# Reading a nanobody interface with a DUF6881 protein

Target, a DUF6881 domain-containing protein from Micrococcales: MISYLKVVWHHEFDDEPVFLFSEIEDGWEIRKVEKFRDGRSQYAGPEGSTGDTMLSETPMPSPAEIAEDPQFTLETIDTEDFDLEWRGAGGG

Starting nanobody (VHH): QVQLQESGGGLVQAGGSLRLSCAASGISLSSYDVAWYRQTPGKQRERIAIIPIINMIGYVDSVKGRFTISRDDAKNTMYLQMNSLIPEDTAVYYCNLEKVTYTDEEDFWGRGTQVTVSS

The predicted pose of the binder on its target:
């Protein structure tokens, strides 16, 4: 089963990603886009990655677990939303 | 009983590298934000690196590009790789596990390990 998430990470760092877009298959992240405050995007997937972005090496936490954490705002997105960000980051 | 045990500190020449480890017992890392802090005498403890429960990593500017935080949930251990060390990195380094929810707050600290960078 494939699902898609958008996570807003609320933090005070100057140059760290503020958005995560994930494509998740059976609990595992298989594609990822990280977007920064300045609009710059980086990606990771089966055919490569940019910058220091890398896929999760452990199963993703459940949506409920993410939603309980005040540092995050969680949004379920669809395939079209994810693919827009993926292409915008250069993923193909 | 939750315990966090740092290791890998010590004396190193400027330009050198150290790898700090923090082994957790009585608690699983997988449910917590993992972080490293440091403190110099007379100053407040400063968070320098964090991995929240999602694999998104944050560093303060003073260490970004030189330090790398990582976690190994299978070994229940987090790490801090410190490269290109400078005397200003001299401090006591602490590992930290934190979980904040709308109803609860958990916060666990190691005892700290001294890192001294000589010129």

The site combines hydrophobic target residues, including W9, F13, L20 and F72, with acidic stretches at D14–E16 and E68–D69. The nanobody approaches mainly through CDR2 and CDR3. Numbering is sequential along each chain and follows no antibody scheme. All structures and binding outcomes here are computational estimates, and none has been measured.

Each candidate is built from the current lead, initially the starting nanobody, and compared with it. Substituted residues always belong to the binder.

## The end of CDR2 and the CDR3 loop

Problem: Binder Y59 hydrogen-bonds through its backbone to target E16. What does Y59->H do?

Solution: Computed binding falls sharply, and no reliable pose emerges. A backbone bond needs no particular side chain, so that contact does not explain the drop.

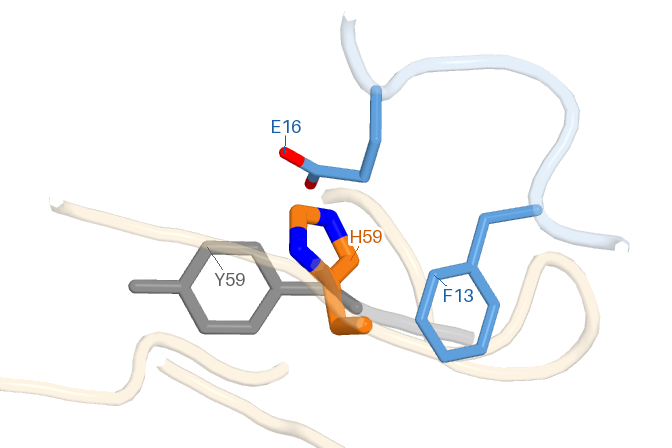
Y59->H near target F13 and E16, with the old side chain gray, the new one orange and target residues blue. Only one of the repeated predictions is pictured each time, with dashes for its possible hydrogen bonds; the description keeps to bonds found in a majority of the models.

Problem: V100 rests against target P70. How does V100->T fare?

Solution: It ranks worse. Threonine, similar in shape but more polar, still meets P70, so the contacts leave the cause open.

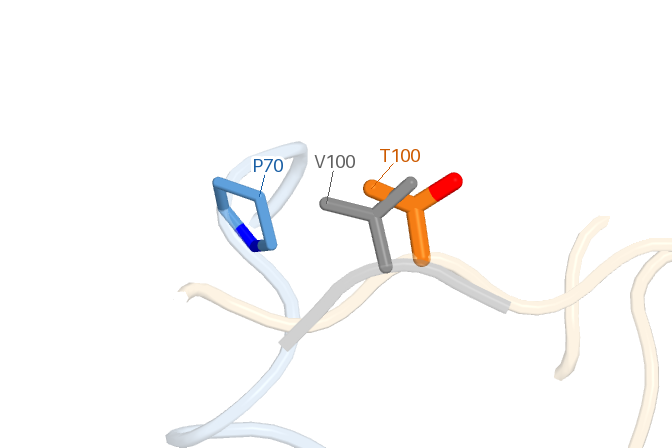
V100->T beside target P70.

Problem: V100 touches target P70, while Y102 lies against E68 and P70. What follows from V100->P + Y102->R?

Solution: The modelled interface deteriorates severely, leaving no dependable pose. Proline may constrain the loop, or the aromatic ring may be missed.

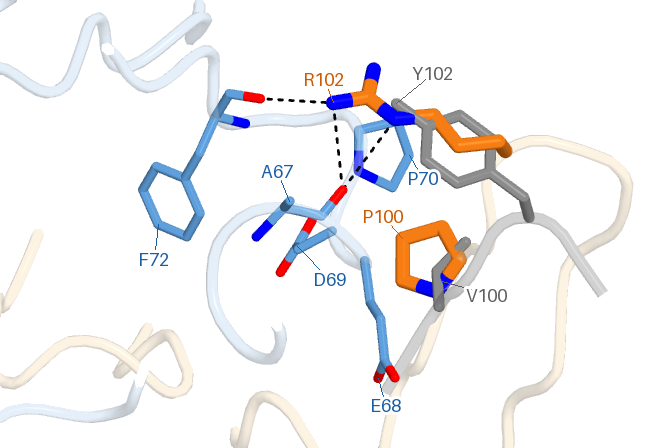
V100->P + Y102->R near target E68, D69 and P70.

Problem: Y59 has its backbone bond to target E16. What if Y59->F removes its hydroxyl?

Solution: The candidate underperforms in silico. The bond survives, but binder I53 loses target F72, which may reflect a small shift of CDR2.

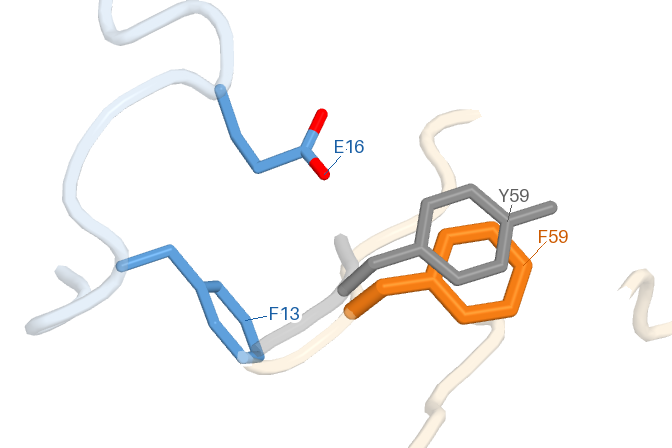
Y59->F near target F13 and E16.

## CDR2 beside target W9

Problem: G58 grazes target W9, F13 and E16, and T101 contacts E68. How does G58->I + T101->I rank?

Solution: It ranks far worse, with no trustworthy placement. Crowding at position 58 is plausible, though either substitution could be responsible.

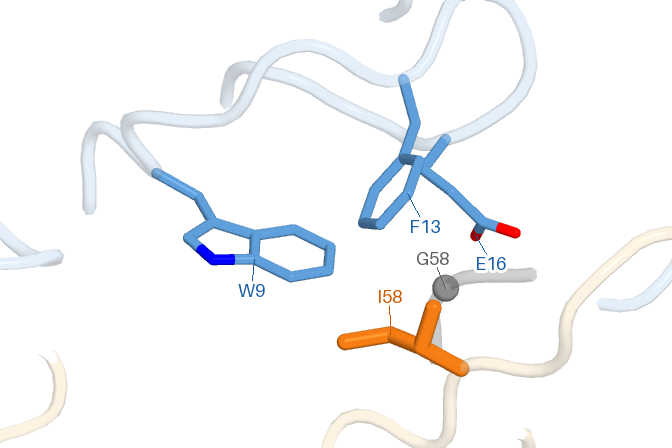
G58->I near target W9, F13 and E16.

Problem: G58 only brushes those same target residues. What does G58->P do alone?

Solution: Computed binding drops steeply, and the pose is uncertain. Proline adds bulk, restricts the backbone and removes its amide hydrogen, any of which could disturb this stretch.

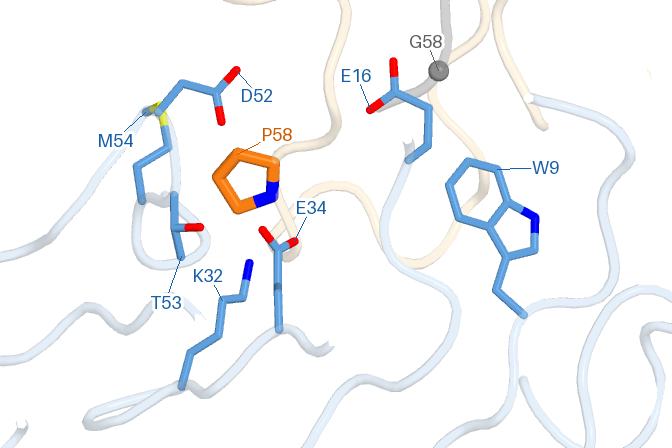
G58->P overlaid on the earlier pose, near target W9, E16 and K32.

Problem: I50 sits against target W9 and F13, which G58 also skims. What comes of I50->R + G58->T?

Solution: The pair underperforms badly in silico and yields no credible pose. A charge against aromatic rings and a branched residue replacing glycine are both possible causes.

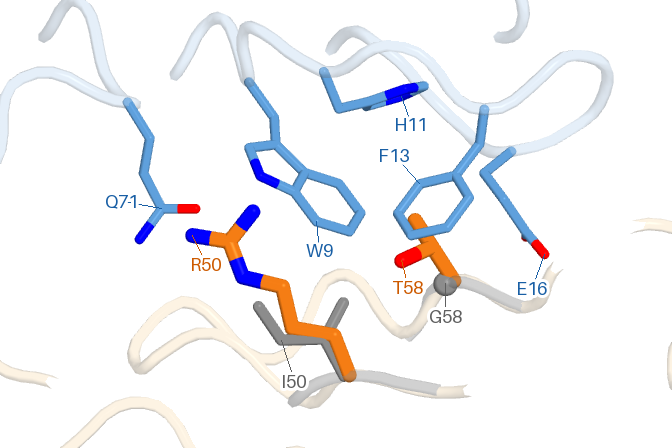
I50->R + G58->T overlaid on the earlier pose, near target W9, F13 and E16.

Problem: I57 makes only glancing contact with target W9 and E16. What happens with I57->R?

Solution: The modelled interface improves greatly, making this the current lead. R57 reaches target M54, probably helped by its length. Binder Y102 gains a backbone-to-backbone hydrogen bond with target E68, and binder N55 trades its bond to the M54 backbone for one to S56. Binder K64 loses its salt bridge to target D15.

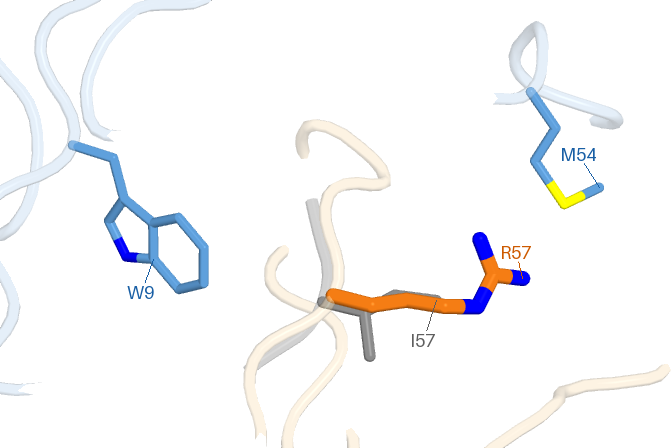
I57->R near target W9 and M54.

## CDR3 and positions 57 to 59

Problem: With R57 in place, V100 still leans on target P70. What does V100->G do?

Solution: Computed binding goes down. G100 scarcely reaches target D69. Binder Y102 gains contact with D69 but loses its backbone bond to E68, and T101 loses E68 too. Glycine may leave the loop too loose.

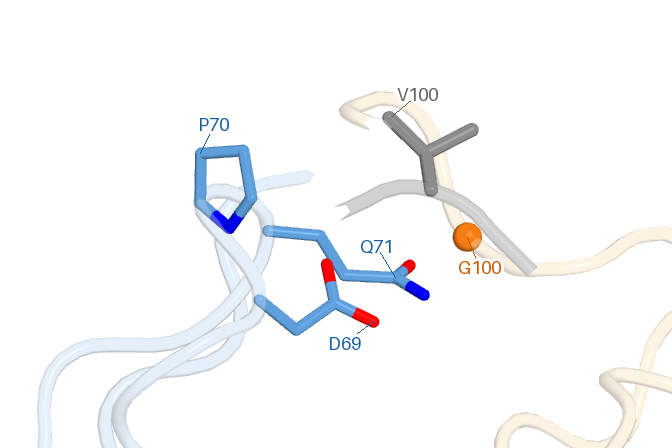
V100->G near target D69, P70 and Q71.

Problem: Y59 bonds to target E16 and V100 touches P70. How does Y59->H + V100->T fare on the current lead?

Solution: It ranks better and becomes the current lead, although each substitution alone hurt the starting design. H59 keeps the backbone bond, T100 only skims target E68–P70, and binder R57 loses its packing against M54. These contacts do not explain the gain, which may depend on the pairing or on R57.

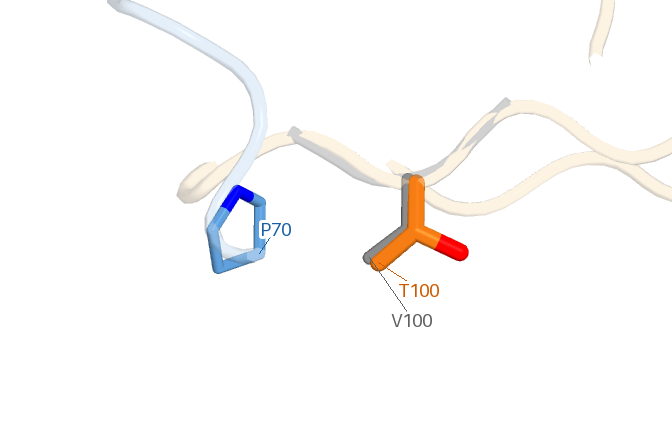
V100->T beside target P70.

Problem: R57 now hydrogen-bonds to the backbone of target D52. What does the reversion R57->I do?

Solution: The modelled interface deteriorates drastically, and the pose becomes unreliable. H59 and T100 evidently cannot compensate for isoleucine, which probably lacks the reach to engage target D52 or M54.

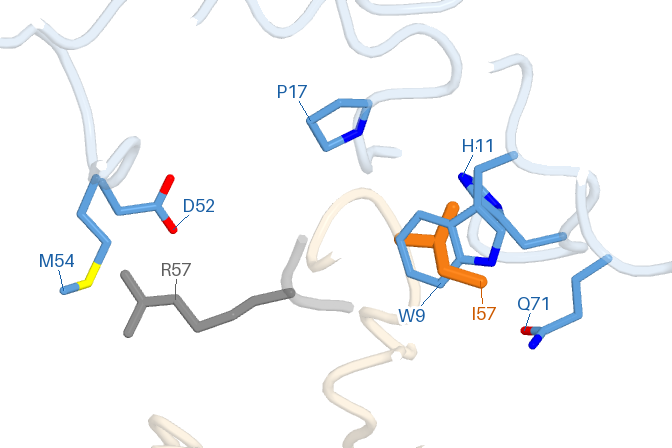
R57->I overlaid on the earlier pose, near target W9, D52 and M54.

## The hydrophobic patch and its edges

Problem: N55 touches target S56 and bonds through its backbone to K32, while M56 nestles against target W9, P17, L20 and E34. What follows from N55->T + M56->N?

Solution: Computed binding plunges, with no convincing pose. Short, polar asparagine probably replaces methionine poorly on this largely nonpolar surface, though T55 may share the blame.

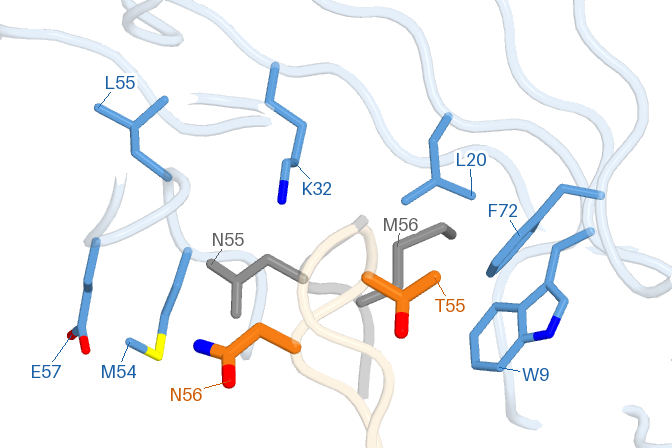
N55->T + M56->N near target W9, L20 and K32.

Problem: G58 lightly touches target W9, F13 and E16, and H59 has the backbone bond to E16. How does G58->A + H59->Y rank?

Solution: It ranks worse. A58 presses against those residues, Y59 keeps the bond, and binder K64 regains its bridge to target D15. However, binder I50 loses W9, I54 loses L20, and N55 loses its K32 bond. Even a methyl group may wedge CDR2 away, although the reversion at 59 confounds that reading.

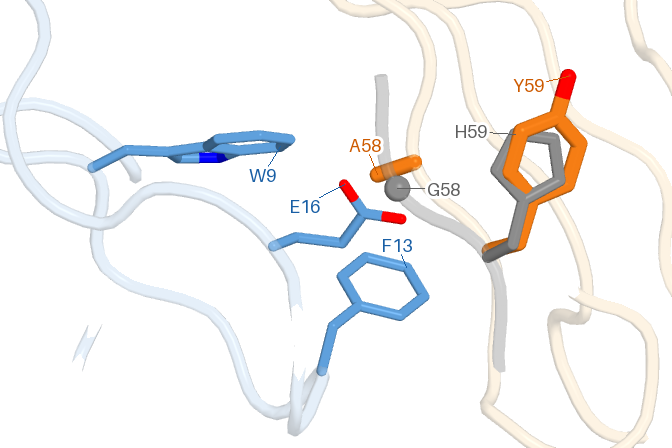
G58->A + H59->Y near target W9, F13 and E16.

Problem: M56 contacts target W9, P17, L20 and E34, while Y102 bonds to the E68 backbone and lies against E68 and P70. What does M56->H + Y102->D do?

Solution: The candidate underperforms heavily in silico and has no well-defined pose. Histidine may fit methionine's space poorly, and aspartate could repel target E68.

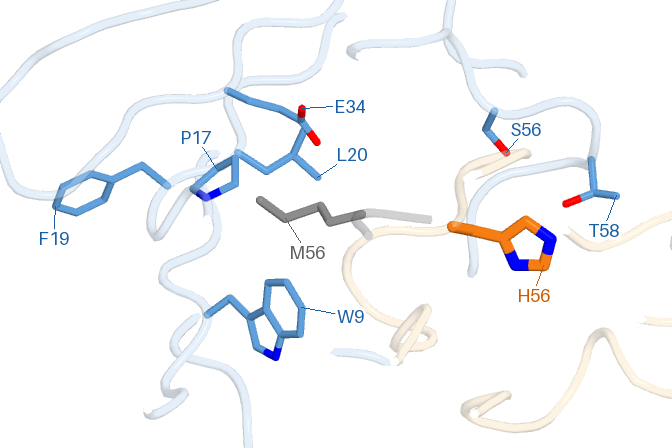
M56->H overlaid on the earlier pose, near target W9, P17, L20 and E34.

Problem: P52 rests on target W9 and F72, and K99 has no steady partner. What comes of P52->T + K99->R?

Solution: The modelled interface improves, and this becomes the current lead. T52 keeps both aromatic contacts, and R99 forms a salt bridge with target E68. Binder I54 gains target M60 and P61, while binder M56 loses E34. The bridge is a plausible contributor, but neither substitution is tested alone.

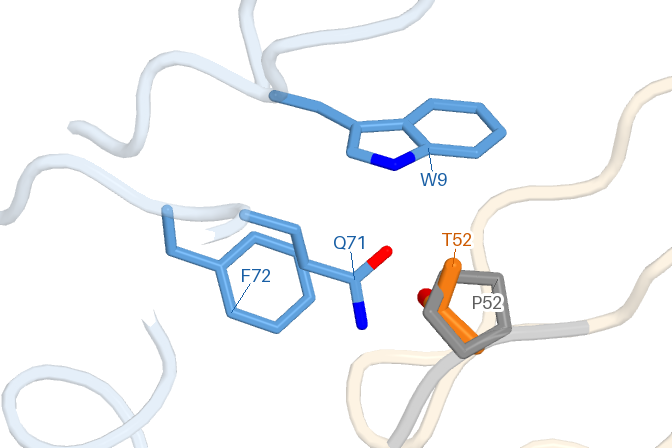
P52->T near target W9, Q71 and F72.

Problem: I54 sits among target V7, L20, M60, P61, I66 and F72. What does I54->V change?

Solution: Computed binding is essentially unchanged, and the current lead keeps I54. Valine loses only V7, suggesting that a slightly smaller hydrophobic side chain suffices.

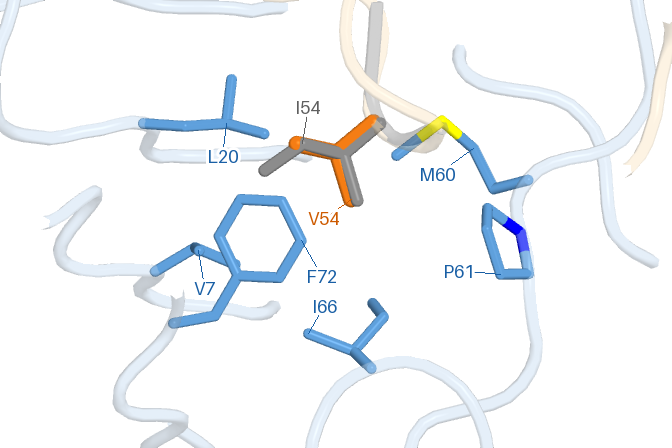
I54->V among target V7, L20, M60, P61, I66 and F72.

Problem: D33 in CDR1 hydrogen-bonds to target Q71 but lies near the like-charged D69, and R99 bridges to E68. How does D33->S + R99->Y fare?

Solution: It ranks worse. S33 bonds to target D69 and Q71, Y99 lies along D69–Q71, and binder N55 gains a bond to T58. Yet the salt bridge disappears, and binder I50, I53 and I54 lose target W9, F72 and V7, respectively. Those losses apparently outweigh the relief of charge repulsion.

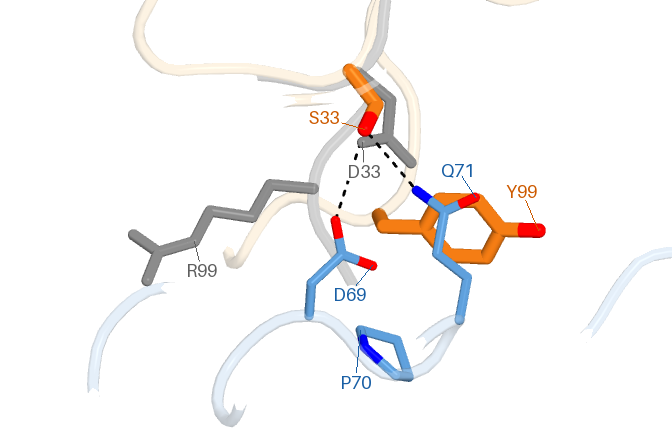
D33->S + R99->Y near target D69, P70 and Q71, with the old binder overlaid on the new pose.

Problem: R57 bonds to the target D52 backbone and again touches M54. What does R57->Y do?

Solution: The two designs rank about level, so R57 stays. Tyrosine keeps M54 without the D52 bond, suggesting that reach matters more here than charge.

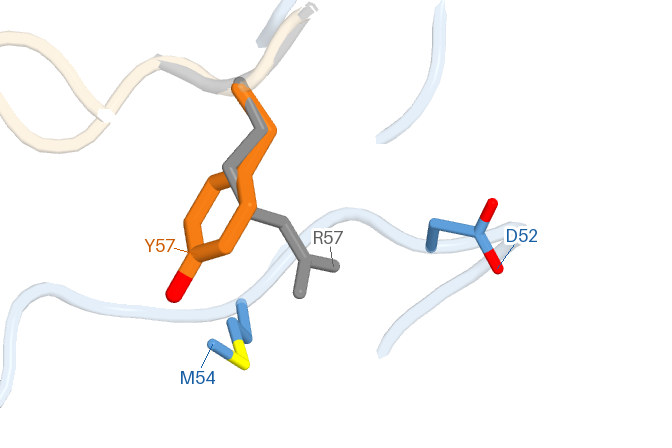
R57->Y near target D52 and M54.

Problem: I53 contacts target P61 and F72, while G58 grazes W9, F13 and E16. What follows from I53->H + G58->Y?

Solution: Computed binding goes far down, and no pose is dependable. Tyrosine probably overcrowds position 58, and histidine may also weaken the hydrophobic packing.

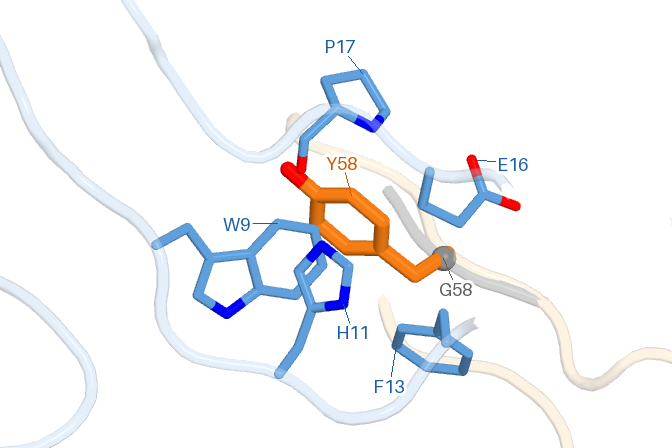
G58->Y overlaid on the earlier pose, near target W9, F13 and E16.

## The whole interface

The best design carries P52->T + I57->R + Y59->H + K99->R + V100->T. It ranks far better than the start, and its interface is predicted with confidence.

Final nanobody: QVQLQESGGGLVQAGGSLRLSCAASGISLSSYDVAWYRQTPGKQRERIAIITIINMRGHVDSVKGRFTISRDDAKNTMYLQMNSLIPEDTAVYYCNLERTTYTDEEDFWGRGTQVTVSS

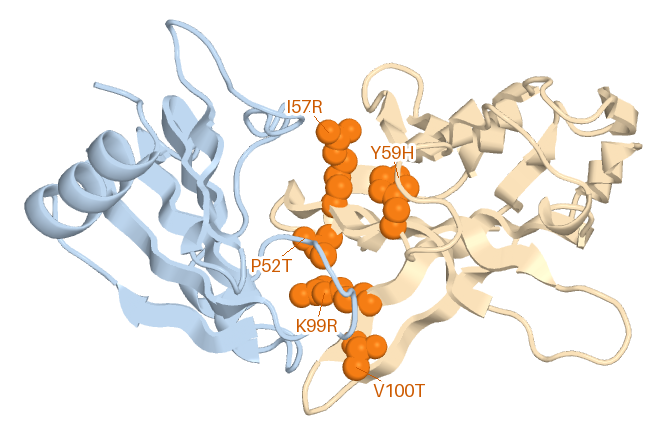
The final complex, with the target pale blue, the binder pale orange and side chains that differ from the start as orange spheres.

The predictions favor a hydrophobic CDR2 core, with binder I50, I53, I54 and M56 covering target W9, F13, L20, P61 and F72. Valine also serves at 54. Position 57 does best with a long side chain, arginine or tyrosine, that can reach target M54. Binder N55 and H59 add backbone bonds to target K32 and E16.

At the acidic edges, the favored design pairs binder R99 with target E68 and binder K64 with E16, and keeps Y102 against E68 and P70. H59 and T100 are favored only as a pair, in a design that already has a long residue at 57.

The predictions argue against replacing G58, since every candidate that does so ranks lower, although only proline is tested alone. They also disfavor glycine at 100 and, on the evidence of paired substitutions, polar or charged replacements for I50, I53, M56 and Y102.